Minibinder edits against an archaeal DUF4258 protein

A tryptophan on a helix of the target is the landmark of this site, with two histidines nearby and several strands and an N-terminal loop beyond them. The target is a DUF4258 domain-containing protein from Archaea, and the binder is an 87-residue minibinder. Structures and outcomes alike are computed, with binding judged from predicted complexes rather than measured.

Target: MGIYSTKPIQRVSPQEFQDLIKGKNVVISPHAIWHLSNQQRKVFNVEELISMVKRETPRKVYLQENERYAAYYRKSDGYRKLIIEIKDNKTIVVTFVDMSEIPKLNL

Starting binder: SSSSYFLSEEVARAYRRFLRRMIRNPKLRNLSREEKEKIMKKIVKKYKFPEEYLSYLMQDFDIYLEDGEFLDDDDDDDDDELLELLA

Backbone model:
Amino acid sequence: MGIYSTKPIQRVSPQEFQDLIKGKNVVISPHAIWHLSNQQRKVFNVEELISMVKRETPRKVYLQENERYAAYYRKSDGYRKLIIEIKDNKTIVVTFVDMSEIPKLNL
Amino acid sequence: SSSSYFLSEEVARAYRRFLRRMIRNPKLRNLSREEKEKIMKKIVKKYKFPEEYLSYLMQDFDIYLEDGEFLDDDDDDDDDELLELLA
């Protein structure tokens, strides 16, 4: 039942998250940009996602029931939420969405 | 589960179209979790996605409900196709 659940179930400190991904290759799923229009995909630089995961510390991280992580990174104008799966010694960016604020969760 | 998640652009467009229609159609948006899984399983079979994509489809549906970032497309006449998958 929870294998597909995206419900956040636990707060994860940014430091704990950085430790979990340390040393693992960052892979961008081809699926990660499928929600973008054709025009957006033509100009989107996937290396931006890789750089964000490798070089930045997220502001908040939640563990979801499906064992993926929702990690929120600061942008110059708002935030970028990445859904990250740690599998087979890789850090896989499953998808992302941009938003103005990080949701307030009682966890 | 290996290295490549590359699928044709045609399949990616079909995927995005289904996602948008599910989010924008109240009958589809309000489906139970079980009903959503049923549709997503049929999509996985129809397009021969790797089975792990079922969990990606479920993830996307939830994360993009609030998004509003899908571009306006000209057309959403094919909701009947998605409803047929539930039948």

At the start, the binder's first helix meets target H31, W34 and H35, its third meets target Y4, and its fourth runs across the strands. Each step edits the running best, initially this design. Edited positions always belong to the binder.

Step 1. With D67A, predicted association with the target seems to improve. The aspartate in the fourth helix only grazes target V97, whereas alanine rests against it, and binder E66 now reaches target M99. A methyl group probably suits this nonpolar patch better than a carboxylate does. The edit is kept.

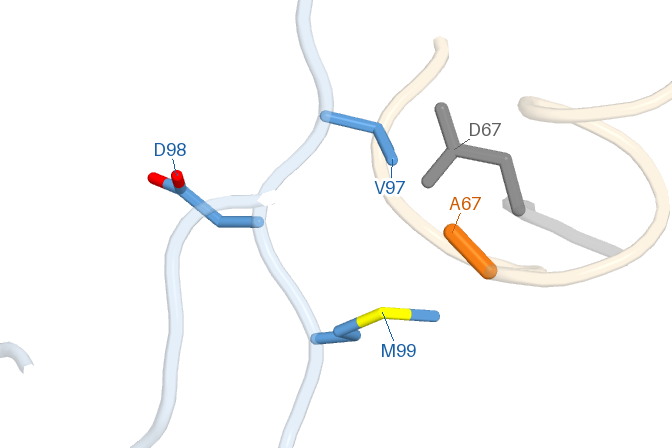
D67A beside target V97, D98 and M99, with the old side chain gray, the new one orange and the target blue. These views use one predicted model apiece and draw its polar contacts as dashes; some don't hold up in repeat predictions, and the text doesn't count them.

Step 2. From what the model says, R13K likely diminishes binding. Neither side chain at this first-helix position holds a steady contact with the target, and the charge is unchanged, so the contacts do not explain the loss. Arginine stays.

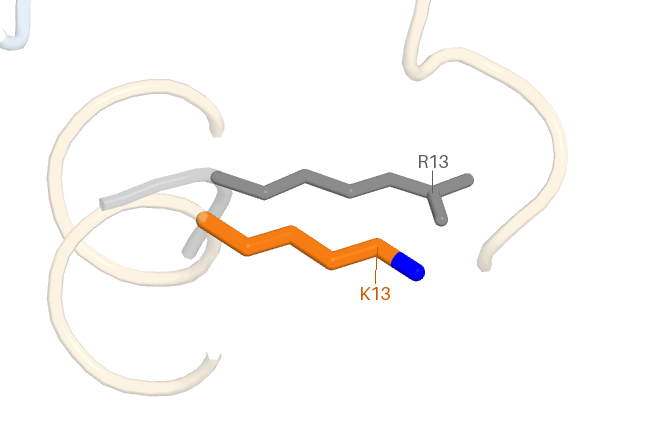
R13K, with no target residue near enough to be drawn.

Step 3. With A12W + R16L, binding is expected to fall far below the running best. In the first helix, the new tryptophan touches target H31 as well as W34, but binder V11 and Y15 lose W34. Leucine lies against target W34 and H35, giving up the arginine's contacts with L36 and S37, including a backbone hydrogen bond. Crowding and the lost bond may both matter. Neither edit is kept.

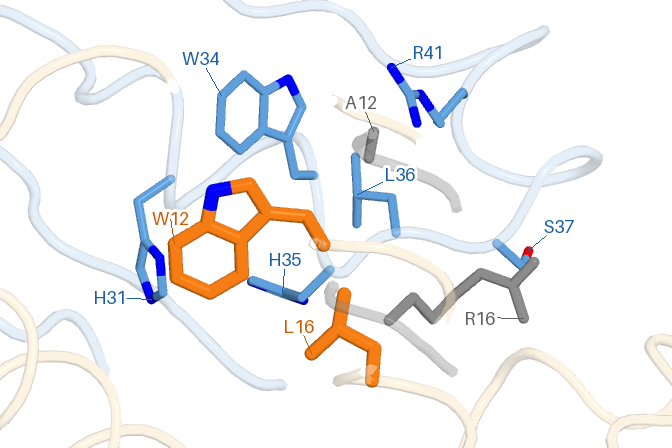
A12W + R16L among target H31, W34, H35, L36, S37 and R41.

Step 4. F49I + Y56W likely makes a looser binder in the model. Loop residue F49 leans on target W34, which isoleucine fails to do. In the fourth helix, tryptophan gains target W34 and a hydrogen bond to the V94 backbone, but leaves R68, while binder Y53 loses W34. The new ring apparently does not make up for the aromatic contacts lost, and the pair is dropped.

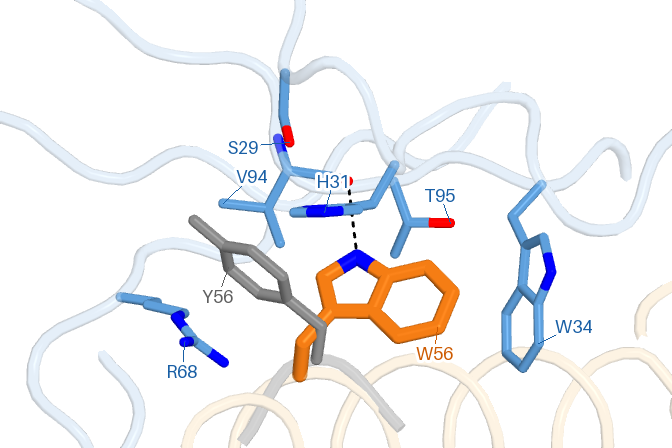
Y56W near target H31, W34, R68 and V94.

Step 5. With L7F + E37S + L54P, predicted association seems to improve. Phenylalanine in the opening loop keeps the leucine's contact with target W34 and adds R41, plausibly because a flat ring suits both indole and guanidinium. Around target Y4, serine makes less contact than glutamate did, proline preserves the leucine's contact, and binder K41 moves in as M58 leaves. No edit can be credited alone, and all three carry forward.

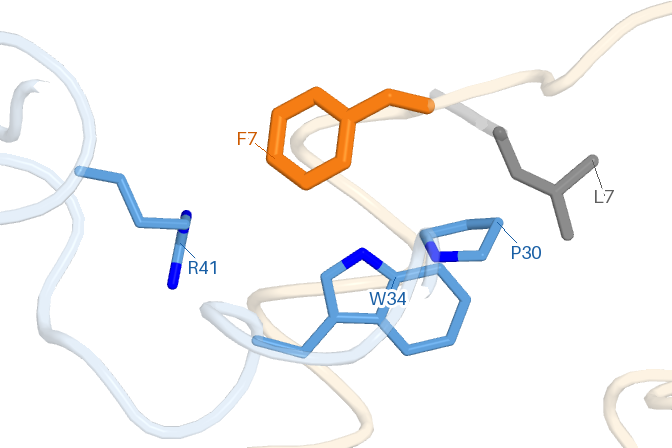
L7F beside target P30, W34 and R41.

Step 6. According to the model, A12M + V44M likely diminishes binding sharply. Methionine at 12 touches target W34 and R41, as alanine does, and position 44 in the third helix has no steady target contact either way. Binder Y5 loses target P30 and binder E66 loses M99, but this hardly explains so large a drop. The running best stands.

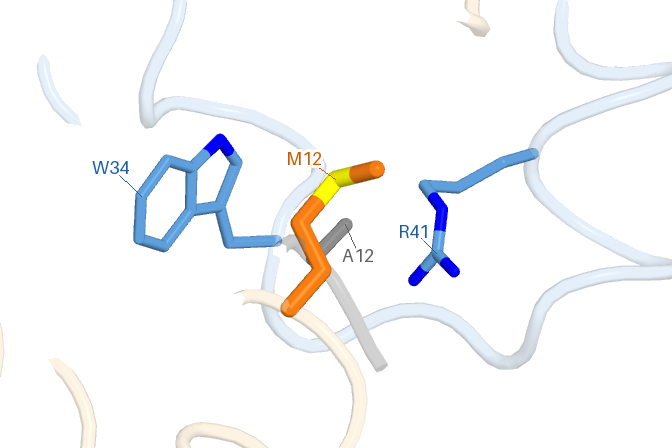
A12M beside target W34 and R41.

Step 7. For R13Q + F49I + E66Q, binding is expected to decrease greatly. Position 13 loses its faint touch on target N38 and R41, and isoleucine again misses W34. In the fourth helix, E66 has a salt bridge to target K81, a hydrogen bond to Y72 and contacts with M99 and P103, while neutral glutamine retains only a hydrogen bond to K81. The missing charge is a plausible contributor. All three edits are discarded.

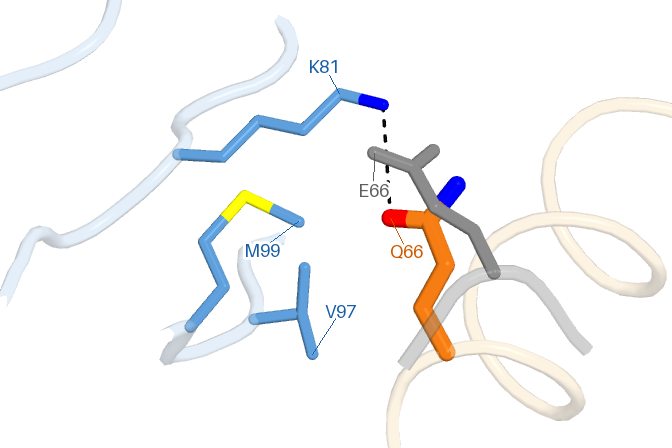
E66Q near target K81, V97 and M99, with the old binder laid onto the new pose.

Step 8. A12M + S37I is predicted to make a tighter binder than the running best. Methionine again keeps target W34 and R41. In the third helix, isoleucine settles against target Y4, which serine only brushes, and its larger nonpolar surface may be what helps. Since A12M appears here too, it seems unlikely to explain the drop in step 6 alone. Both edits are kept.

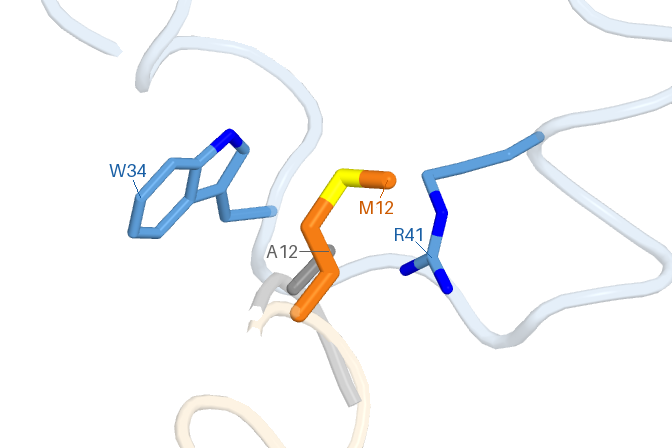
A12M next to target W34 and R41.

Step 9. With V11F + R16Y + Q59I, predicted association seems to deteriorate badly. Phenylalanine loses the valine's contact with target W34, as do binder F49 and Y53. Tyrosine gives up the arginine's hydrogen bond to the target H35 backbone. In the fourth helix, isoleucine still touches target T6 and I83 but cannot make the glutamine's hydrogen bonds to Q64, N66 and R68. Nonpolar contact seems a poor substitute there, and none of the edits is kept.

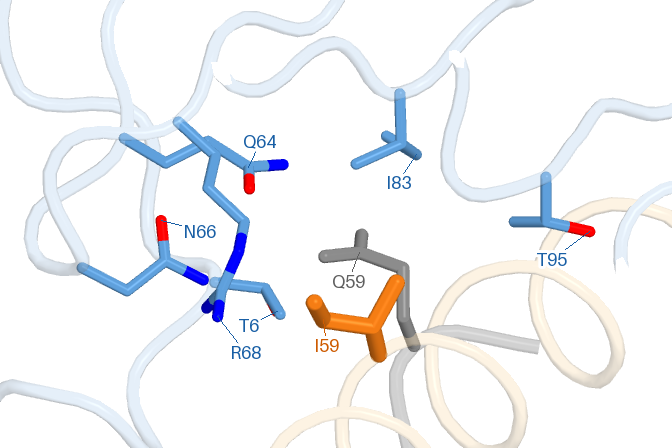
Q59I among target T6, Q64, N66, R68 and I83.

Step 10. The model suggests that Y15Q + R16K + Q59R diminishes binding severely. It cannot place this variant reliably, so the new contacts are unknown. The edits remove a tyrosine that hydrogen-bonds to target H31 and leans on W34, replace the arginine at target H35, and could put a positive charge near target R68. Any of these might be responsible, and the variant is dropped.

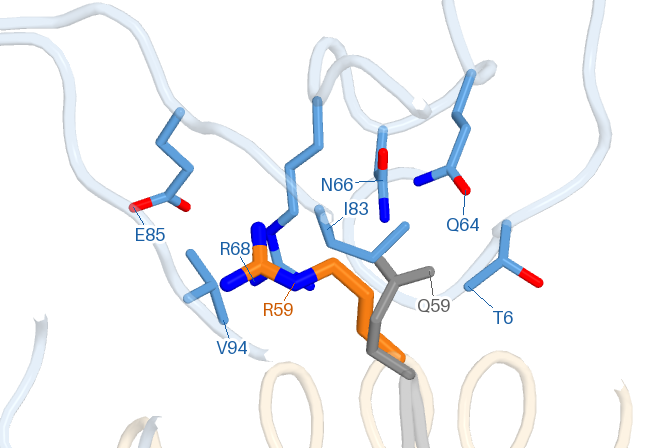
Q59R near target Q64, N66, R68 and E85, with the variant laid onto the earlier design's pose.

Step 11. With R33Q, binding is expected to decrease relative to the running best. The third-helix arginine donates a hydrogen bond to the backbone of target Y4, whereas the shorter glutamine only touches M1. Binder S55 also loses target I3. As a lone edit, this suggests that the arginine helps hold the target's N-terminal loop. R33 stays.

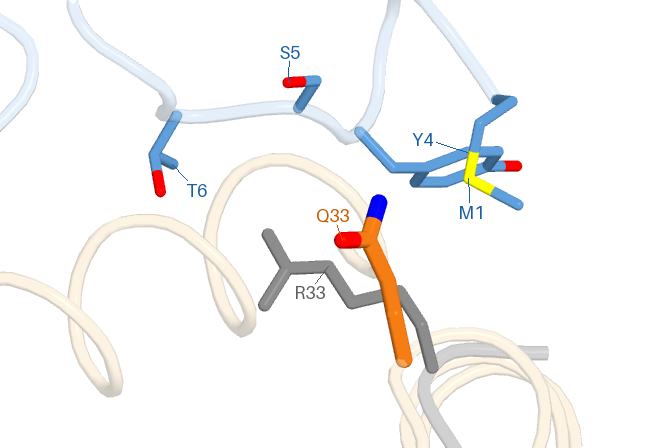
R33Q beside target M1, Y4, S5 and T6.

Step 12. D60S + Y64I likely leaves the modelled binder neither tighter nor looser. In the fourth helix, serine keeps a hydrogen bond to target T95 but loses the one to H31. Isoleucine still touches target H35, without the tyrosine's hydrogen bond or its V97 contact. A new bond from binder Y56 to target E85 may compensate. The running best is unchanged.

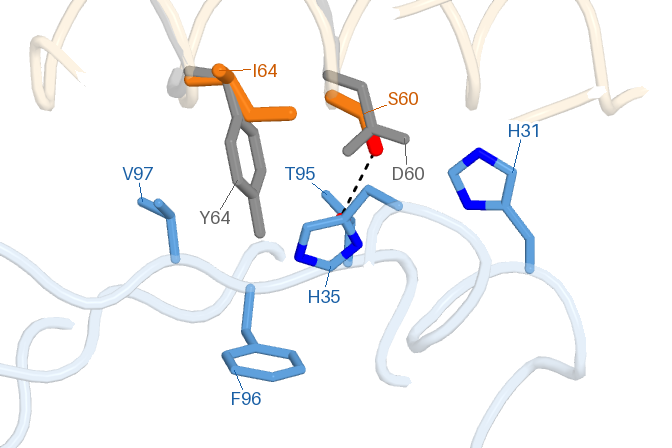
D60S + Y64I near target H31, H35, T95 and V97.

Step 13. With F7Y + M12V, predicted association seems to hold. Tyrosine lies against target W34 as phenylalanine does, and valine keeps the methionine's contacts with W34 and R41. Both positions appear to tolerate these substitutions, but neither edit is adopted.

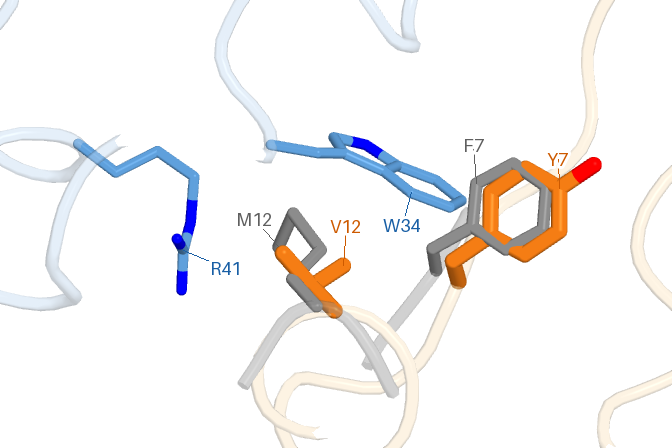
F7Y + M12V beside target W34 and R41.

Step 14. From what the model says, F7N + E66L likely diminishes binding. Asparagine loses target W34, and leucine loses the K81 salt bridge along with M99 and P103. Binder A67 also leaves target V97 and M99. An aromatic contact and a charge pair go together, so their separate costs are unknown. Both edits are set aside.

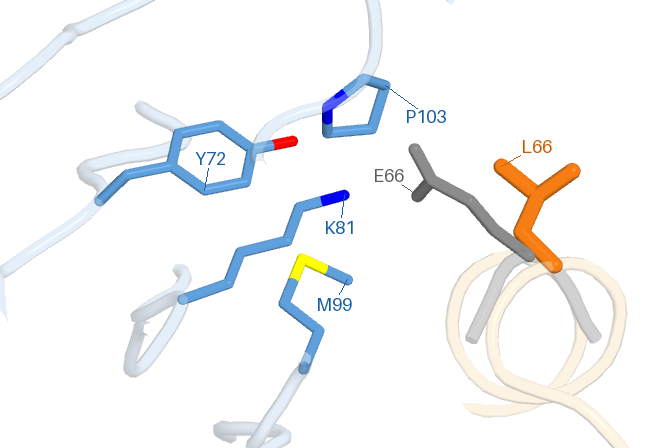
E66L near target Y72, K81, M99 and P103.

Step 15. For R13E + I37V + E66L, binding is expected to drop steeply. Glutamate at 13 only skims target N38. Valine still meets target Y4, though binder K41 and P54 no longer do, and leucine again makes no steady contact. The lost K81 salt bridge and thinner cover on Y4 may add up, with the effect of the charge reversal unclear. Nothing carries forward.

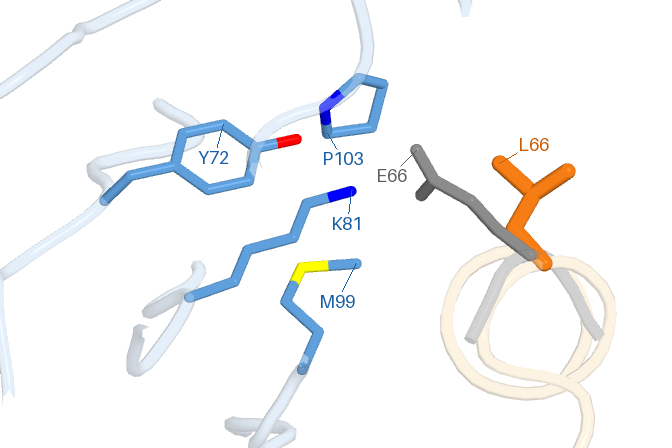
E66L with target Y72, K81, M99 and P103.

Step 16. S4Y + I63N is predicted to give a tighter binder. Binder position 4, in the opening loop, has no steady target contact before or after. In the fourth helix, asparagine gives up the isoleucine's contacts with target I83, T95 and F96, keeps V97, and gains a hydrogen bond to K81. A polar partner may suit that lysine, although the edit is not isolated. Both are kept.

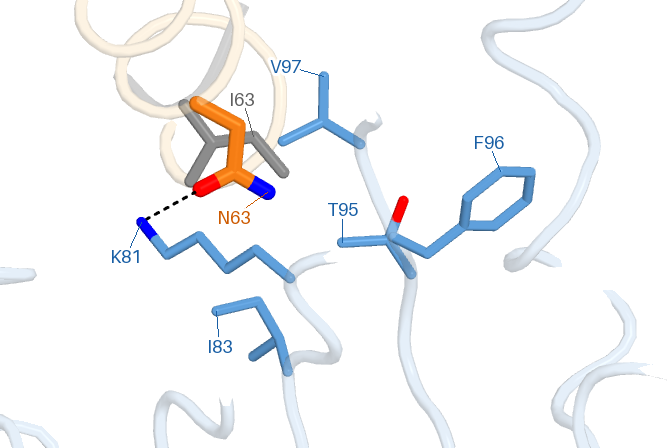
I63N among target K81, I83, T95, F96 and V97.

Step 17. With F6P + R33S, predicted association seems to deteriorate. Neither loop residue at position 6 touches the target steadily here. Serine loses the arginine's contact with target M1 and its bond to the Y4 backbone, and binder S55 again loses target I3. This echoes step 11, and the pair is dropped.

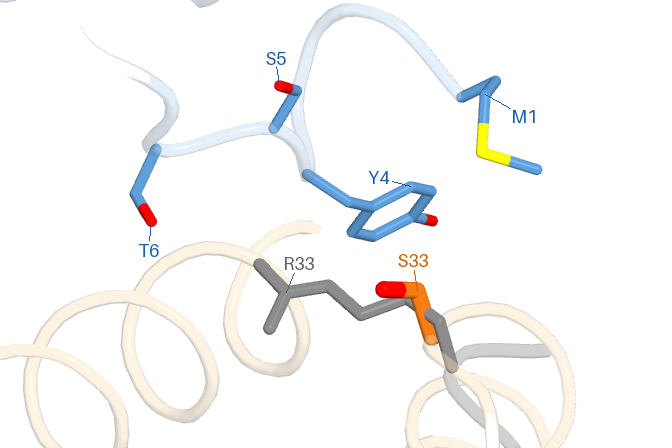
R33S beside target M1, Y4, S5 and T6.

Step 18. The model suggests that R33S + Q59D diminishes binding. Serine touches target M1 but again lacks the backbone bond. Aspartate keeps the hydrogen bond to target Q64 and forms a salt bridge with R68, but loses N66. The new charge pair seems insufficient to offset the losses, and neither edit is kept.

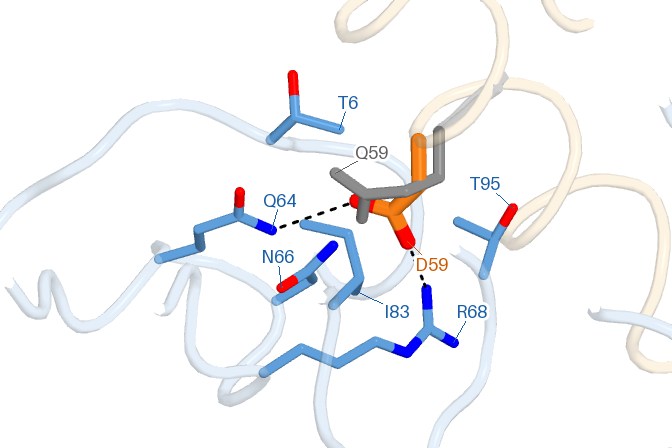
Q59D among target T6, Q64, N66, R68 and I83.

The overall best comes from step 16 and carries S4Y + L7F + A12M + E37I + L54P + I63N + D67A relative to the start. It is predicted to bind far better than the starting design, with a confidently modelled interface.

Final binder: SSSYYFFSEEVMRAYRRFLRRMIRNPKLRNLSREEKIKIMKKIVKKYKFPEEYPSYLMQDFDNYLEAGEFLDDDDDDDDDELLELLA

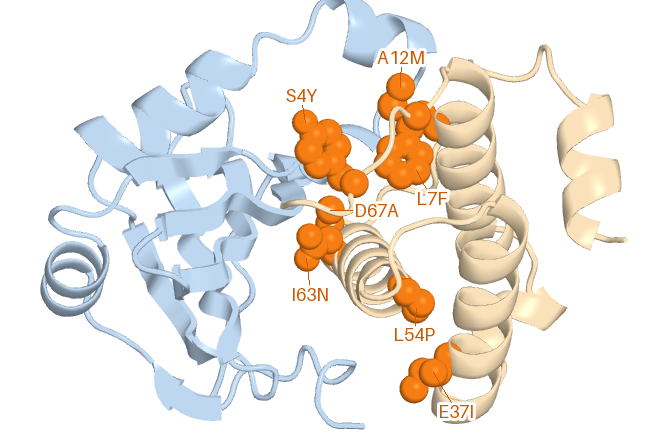
The final complex, with the target pale blue, the binder pale orange and side chains that differ from the start as orange spheres.

The predictions favor surrounding target W34 with aromatic residues at binder positions 7, 15, 49 and 53, and modest nonpolar ones at 11 and 12. At the target's N-terminal loop, they favor binder R33 for the backbone hydrogen bond and nonpolar contact with Y4 from positions 37 and 54. They also favor binder R16 at the target H35 backbone, binder Q59 among target Q64, N66 and R68, binder E66 and N63 at target K81, and alanine at binder 67 near target M99.

They disfavor variants that shorten binder R33, remove the charge of E66, or replace R13, R16, F49 or Q59, as well as those with bulky rings at 11 or 12. Most of these preferences rest on combined edits, and those for R13 and R33 have support from single edits.